Target, ribonuclease H from Pseudomonadaceae: MNAYTIYTDGACHNNGKPNARAGWGAVLTNPQGDTLEIAGPVPEGQPQTNGRAELMAVVEALERCTQAAPITLNTDSAYIAKAFQSWLAIWKAKGWRKADKKPPEHVDLWQRIDQLLQGKEVTAYWVKAHSGIPRNEQADALATLGAGGNVVKKRCNLQV

Starting minibinder: DVAARLLRVIRDPEVRRLIRELAREPDEERFDELAERIADEAFEAQQRARLTEEGVEERRRAAQ

Predicted complex (target, then binder):
Amino acid sequence: MNAYTIYTDGACHNNGKPNARAGWGAVLTNPQGDTLEIAGPVPEGQPQTNGRAELMAVVEALERCTQAAPITLNTDSAYIAKAFQSWLAIWKAKGWRKADKKPPEHVDLWQRIDQLLQGKEVTAYWVKAHSGIPRNEQADALATLGAGGNVVKKRCNLQV
Amino acid sequence: DVAARLLRVIRDPEVRRLIRELAREPDEERFDELAERIADEAFEAQQRARLTEEGVEERRRAAQ
């Protein structure tokens, strides 16, 4: 069965510091085998953190999955993988509150992800960062470009 | 609703049992403890299921 395959990552220059700059990156393969590489900065005025960048990469990738096909999402964030597998449904059931009665961090992006998931079949897998998985390393490099302020949109159609 | 959504995609019998328990848990503290357990167990089960599915597909292709 033909499916989308997505690799996402975030990057943050000077993470945890006042001059932090975060960026996001993703590599998508559509059901026809065409690839799309995207990247961009986390906009000014938003939290400049690695965690926000990783979620923004997921949002941006899901927005581009416009065909009715299953989606495989690969992330090196165990937190994101667990959220897709369980926490997202649980947060919704609890009114978007965690055990400490606070909303999950970056709840605005999680709520956007939930909207984007409507009518889609998405399975999220964890992949080990920096372990030689080419598409994960591509997403990491794209995220680093995004953290530097670069916007990337590069399409490569599969030649059959 | 929540349990039905999770049970549609999760096949591991242990995780499914925990999800059904979560759906009936009235105590907020025990609910949160079960939710954390489910998140961990679902993560582990999905990694195992991915490897198993890849192995079955490889054998299917090899048999053709």

Every structure and effect described here is a model's prediction, plausible but untested by experiment.

## Candidate 1: A39Q

Binder A39, in helix 3, packs against target W87. What happens when it becomes glutamine?

Result: The modelled interaction gets much weaker, and the binder has no reliable placement. Alanine's methyl group probably fits a space too tight for glutamine.

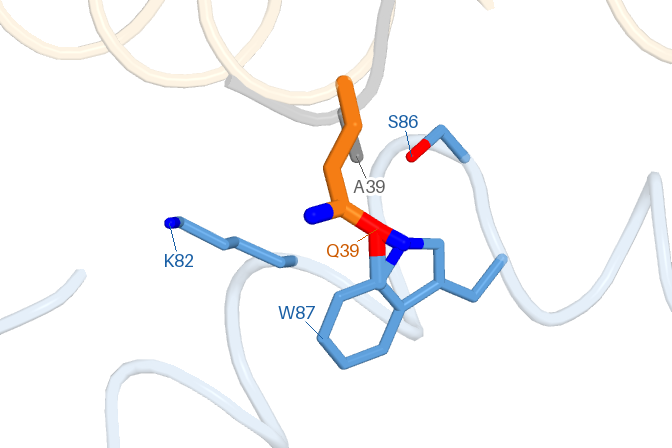
A39Q near target K82, S86 and W87, with the old side chain gray, the new one orange and target residues blue. These views use one predicted model apiece and draw its polar contacts as dashes; the description keeps to bonds found in a majority of the models.

## Candidate 2: A39D

How does aspartate compare with binder A39 against target W87?

Result: Again the modelled interaction is far weaker, with no dependable pose. Aspartate is shorter than glutamine but still outgrows alanine, and burying its charge is likely costly.

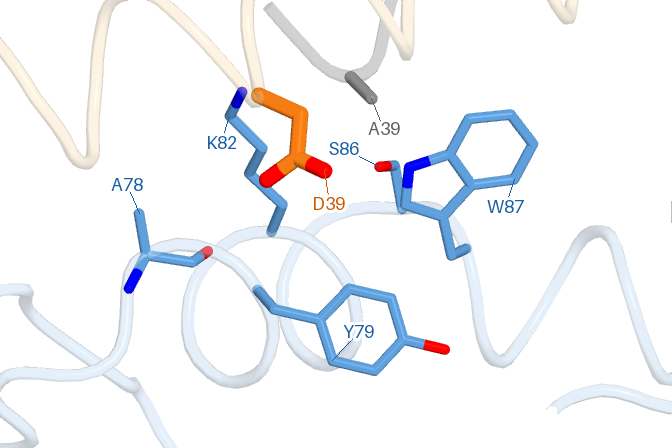
A39D overlaid on the earlier pose, near target K82, S86 and W87.

## Candidate 3: E36Y

Binder E36, one turn earlier, also rests on target W87. What does tyrosine do here?

Result: It weakens the modelled interaction and leaves the pose uncertain. Aromatic rings can stack, but this one may not fit beside the tryptophan.

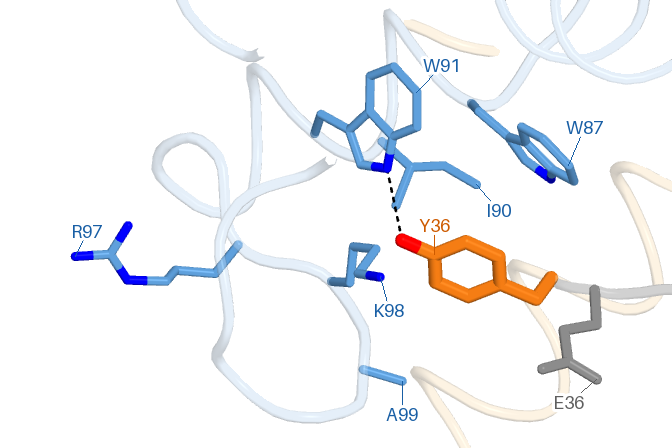
E36Y near target W87, I90, W91 and A99.

## Candidate 4: D32S

Binder D32, in helix 3, touches A99 in a target loop. What follows from substituting serine?

Result: The modelled interaction is essentially unchanged. Serine only grazes A99, while target I90 gains a contact with binder L6 and loses one with binder A35. The A99 contact seems to matter little. The starting design is kept.

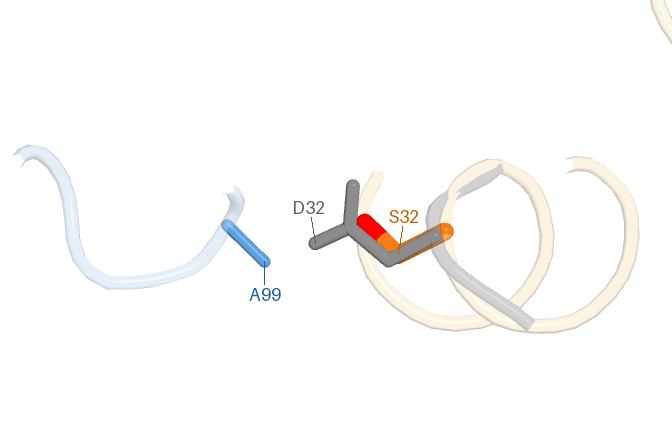
D32S beside target A99.

## Candidate 5: Q46T

Binder Q46, in helix 3, hydrogen-bonds to target Q85 and lies against target Y125. How does threonine fare?

Result: The modelled interaction gets stronger. T46 packs against both residues without that hydrogen bond. A compact, partly polar side chain may fit here with less flexibility to lose. Q46T joins the best design so far.

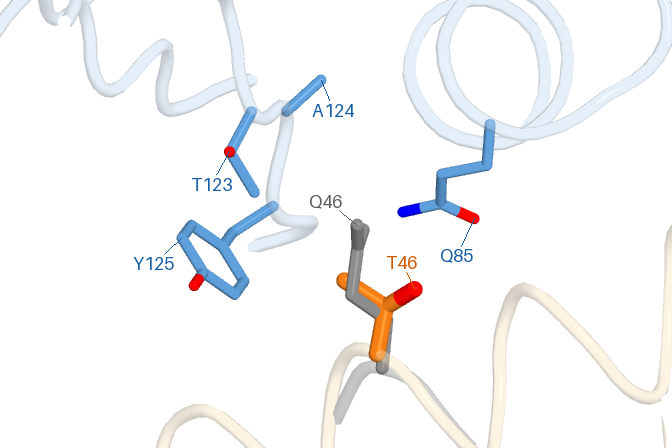
Q46T near target Q85, T123, A124 and Y125.

## Candidate 6: F43M

Binder F43, in helix 3, nestles among target A78, A81, K82 and W126. What changes with methionine?

Result: A weaker modelled interaction follows. M43 keeps three of those partners and adds a backbone hydrogen bond with target Q85, but loses A81. A flexible chain probably fills this largely nonpolar site less well than a flat ring.

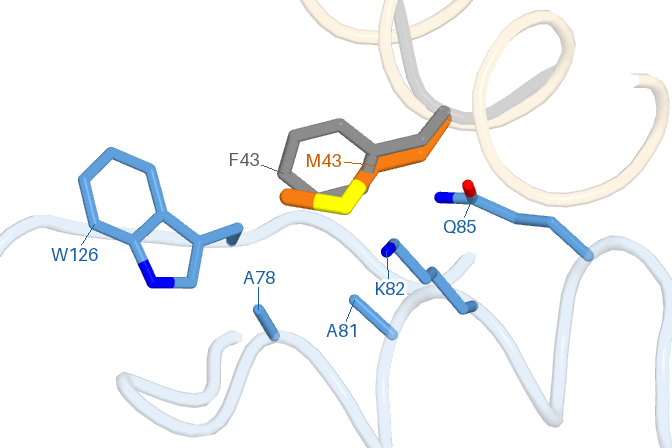
F43M among target A78, A81, K82, Q85 and W126.

## Candidate 7: E28G

Binder E28, in the loop before helix 3, forms a salt bridge with target K101. What is the effect of glycine?

Result: The modelled interaction strengthens, although G28 has no lasting target contact. The contacts do not explain this; glycine may let the loop settle more comfortably. E28G is carried forward with Q46T.

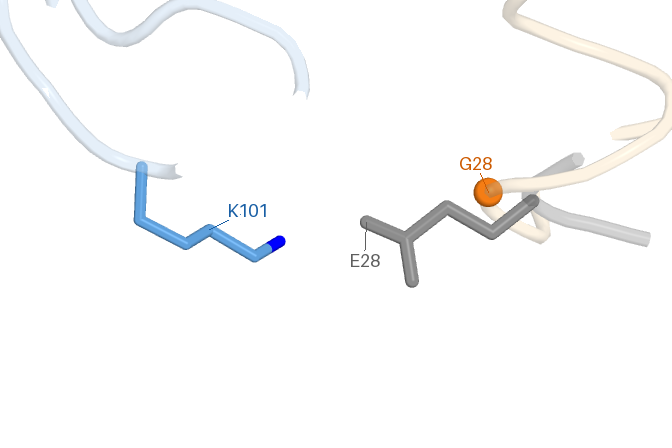
E28G near target K101.

## Candidate 8: R5K

Binder R5, in helix 1, lies against target A89, K92 and A93, its positive charge close to that of K92. How does lysine compare?

Result: The modelled interaction weakens. K5 touches only A93. Arginine's longer reach and broad tip apparently provide packing that outweighs the charge repulsion.

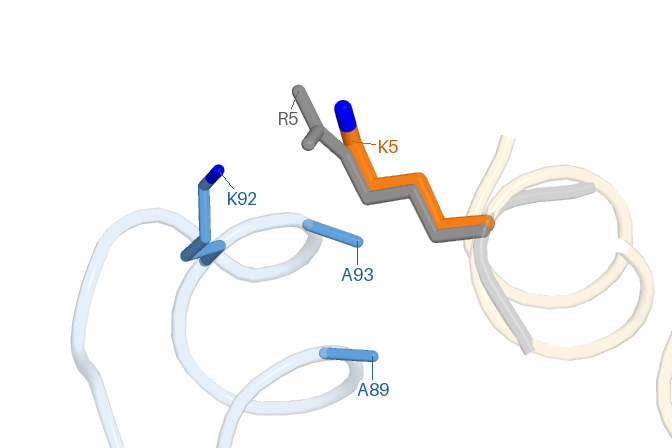
R5K near target A89, K92 and A93.

## Candidate 9: F43D

What if aspartate replaces binder F43 among target A78, A81, K82 and W126?

Result: The modelled interaction drops sharply, and no trustworthy pose emerges. Despite the nearby lysine, a small charged group is probably a poor replacement for the ring's nonpolar surface.

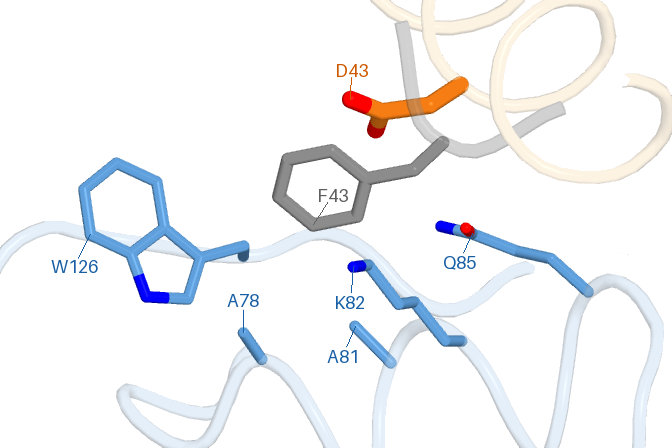
F43D overlaid on the earlier pose, among target A78, A81, K82, Q85 and W126.

## Candidate 10: F43W

Tryptophan offers a larger ring system at binder F43's site, between target K82, W126 and their neighbours. How does it fare?

Result: The modelled interaction becomes much weaker, and the placement is uncertain. Aromatic character alone is not enough, and the double ring may be too bulky.

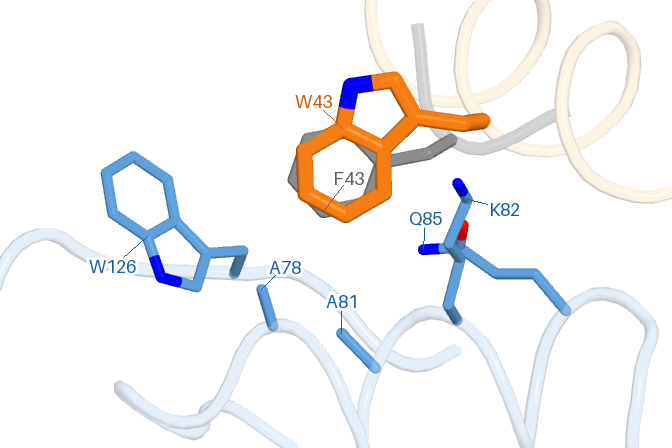
F43W among target A78, A81, K82, Q85 and W126.

## Candidate 11: A39P

What does proline do in place of binder A39, against target W87?

Result: It greatly weakens the modelled interaction, leaving no reliable pose. Proline is compact but cannot donate a backbone hydrogen bond, so it probably distorts helix 3.

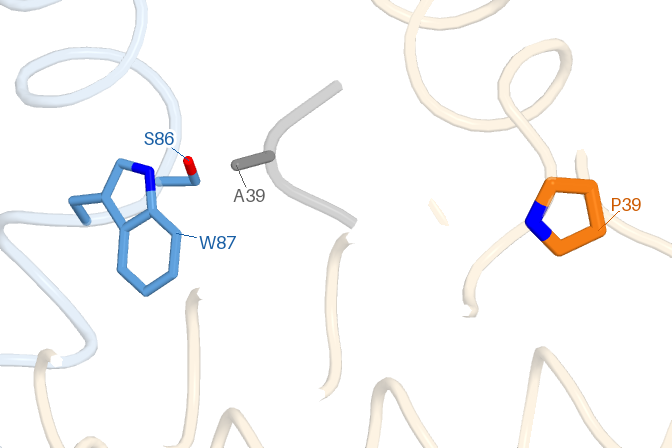
A39P overlaid on the earlier pose, near target S86 and W87.

## Candidate 12: P26A

Binder P26, in the loop between helices 2 and 3, only brushes target K94. What happens with alanine?

Result: The modelled interaction is far weaker, and the binder cannot be placed with confidence. So faint a contact hardly explains this. Proline's restricted backbone may hold the loop in a shape that positions the helices.

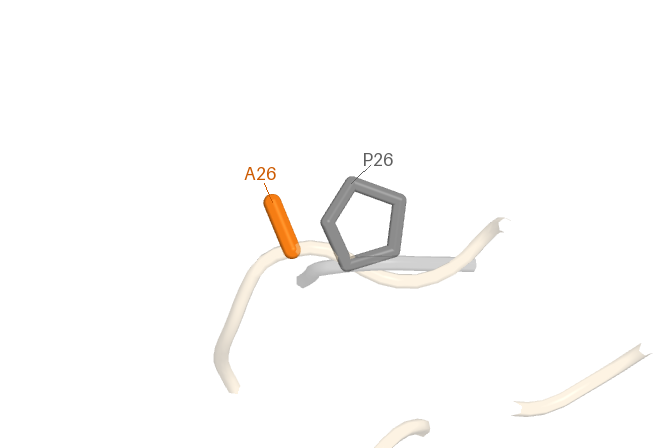
P26A, with no target residue close enough to be drawn.

## Candidate 13: T46I

Binder T46 packs against target Q85 and Y125. How does isoleucine, also branched near the backbone, compare?

Result: A much weaker modelled interaction comes with an unsettled pose. Isoleucine is larger and lacks the hydroxyl, so this site may resist branched bulk, need some polarity, or both.

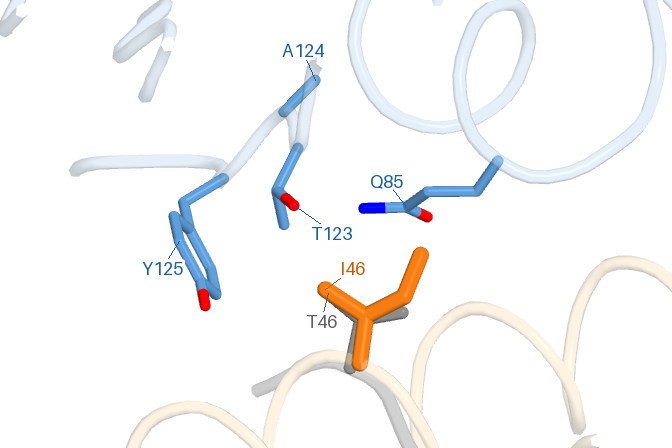
T46I overlaid on the earlier pose, near target Q85, T123, A124 and Y125.

## Candidate 14: A39L

Leucine is nonpolar and comfortable in helices. What does it do in place of binder A39, facing target W87?

Result: The modelled interaction again weakens greatly, with no dependable placement. Polar, charged and nonpolar replacements all lose to alanine, which points to limited room.

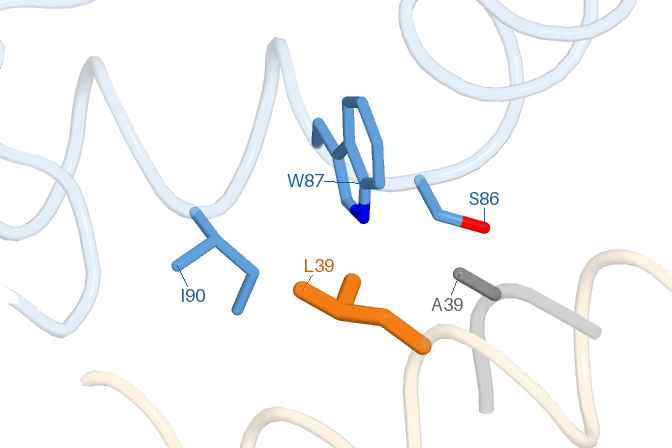
A39L near target S86, W87 and I90.

## Candidate 15: F43I

What follows when isoleucine replaces binder F43 against target A78, A81, K82 and W126?

Result: The modelled interaction gets far weaker, and the pose is doubtful. Shape seems to matter beyond hydrophobicity: flexible methionine may partly imitate the ring's reach, whereas short, branched isoleucine probably cannot.

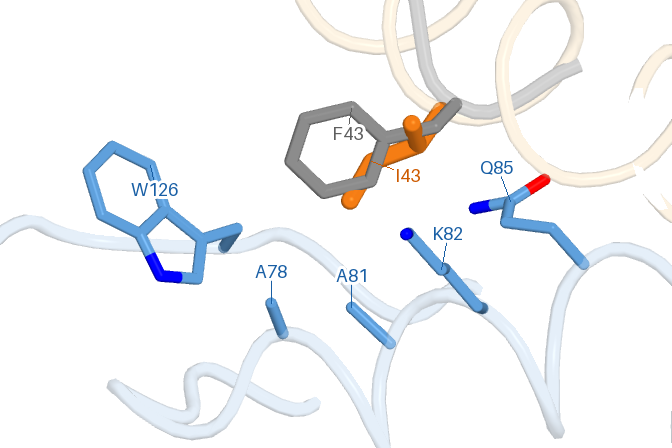
F43I among target A78, A81, K82, Q85 and W126.

## Candidate 16: I19V

Binder I19, in helix 2, makes no persistent contact with the target. What is the effect of shortening it to valine?

Result: The modelled interaction gets stronger. V19 has no persistent target contact either, and binder V2 loses its contact with target I90. Neither observation explains the gain, which may come from adjusted packing within the binder. I19V joins Q46T and E28G in the best design so far.

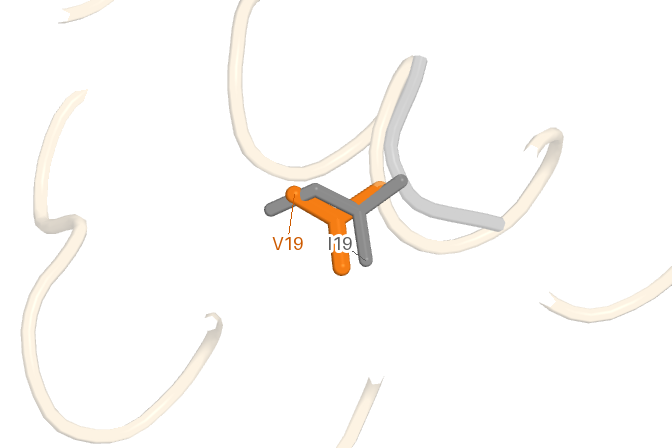
I19V, with no target residue near enough to be shown.

## Candidate 17: V2L

Binder V2, at the start of helix 1, rests on target A93 and K94. What does leucine change?

Result: The modelled interaction is weaker. L2 keeps A93 but trades K94 for target I90, and binder R5 loses its contact with target A89. The longer side chain may nudge helix 1 out of position.

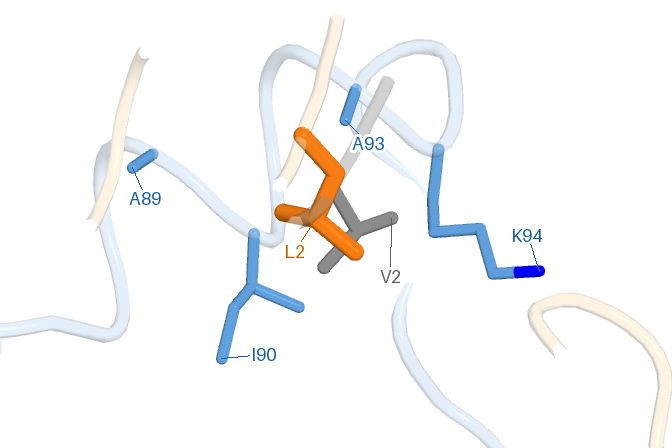
V2L near target A89, I90, A93 and K94.

## Candidate 18: T46Q

Binder T46 sits against target Q85 and Y125. What happens if the original glutamine returns, now alongside G28 and V19?

Result: The modelled interaction weakens. Q46 touches both residues without regaining its earlier hydrogen bond, and binder V2 touches target I90 again. The contacts say little about why, but threonine is preferred in both backgrounds, consistent with a site suited to a compact polar residue.

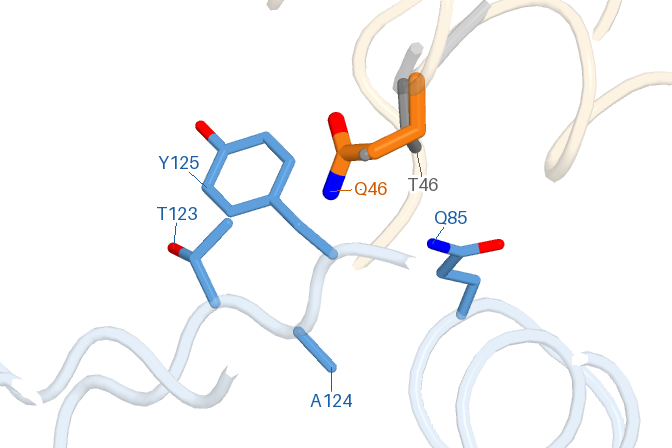
T46Q near target Q85, T123, A124 and Y125.

## What the predictions favor

The best design overall carries I19V, E28G and Q46T. Its modelled interaction is much stronger than the starting design's, and its interface is confidently predicted.

Final sequence: DVAARLLRVIRDPEVRRLVRELAREPDGERFDELAERIADEAFEATQRARLTEEGVEERRRAAQ

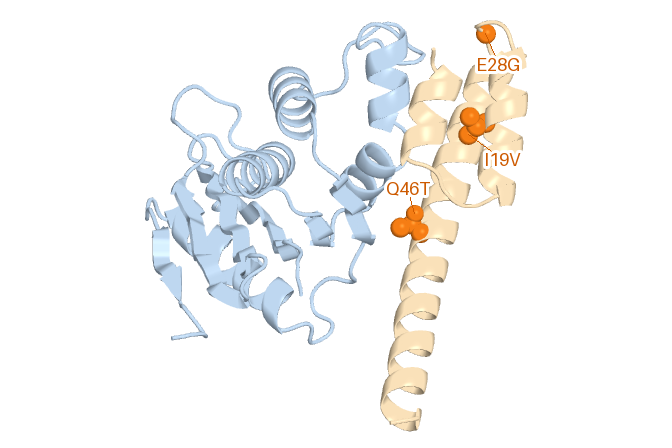
The final complex, with the target pale blue, the binder pale orange and the side chains that differ from the start as orange spheres.

Binder helix 3 carries most of the interface. The predictions favor alanine at 39 against target W87, phenylalanine at 43 among target A78, A81, K82 and W126, and threonine at 46 against target Q85 and Y125. Binder A35 and E36 also rest on W87. Farther along, binder Q47 hydrogen-bonds to the backbone of target W126, and binder R50 to target N74.

Helix 1 covers the target surface from S86 to K94 with V2, R5 and L6, and here the predictions prefer valine to leucine at 2 and arginine to lysine at 5. Binder R11, D27 and D40 form salt bridges with target E121, K94 and K82 respectively, though none was tested by substitution. Positions with little or no target contact matter too: the model favors valine at binder position 19, proline at 26 and glycine at 28.

The predictions argue against larger side chains or proline at binder position 39, tyrosine at 36, isoleucine or glutamine at 46, and every replacement tried at 43. Close fit appears to count for more than added bulk, and a hydrogen bond or salt bridge is not always worth keeping.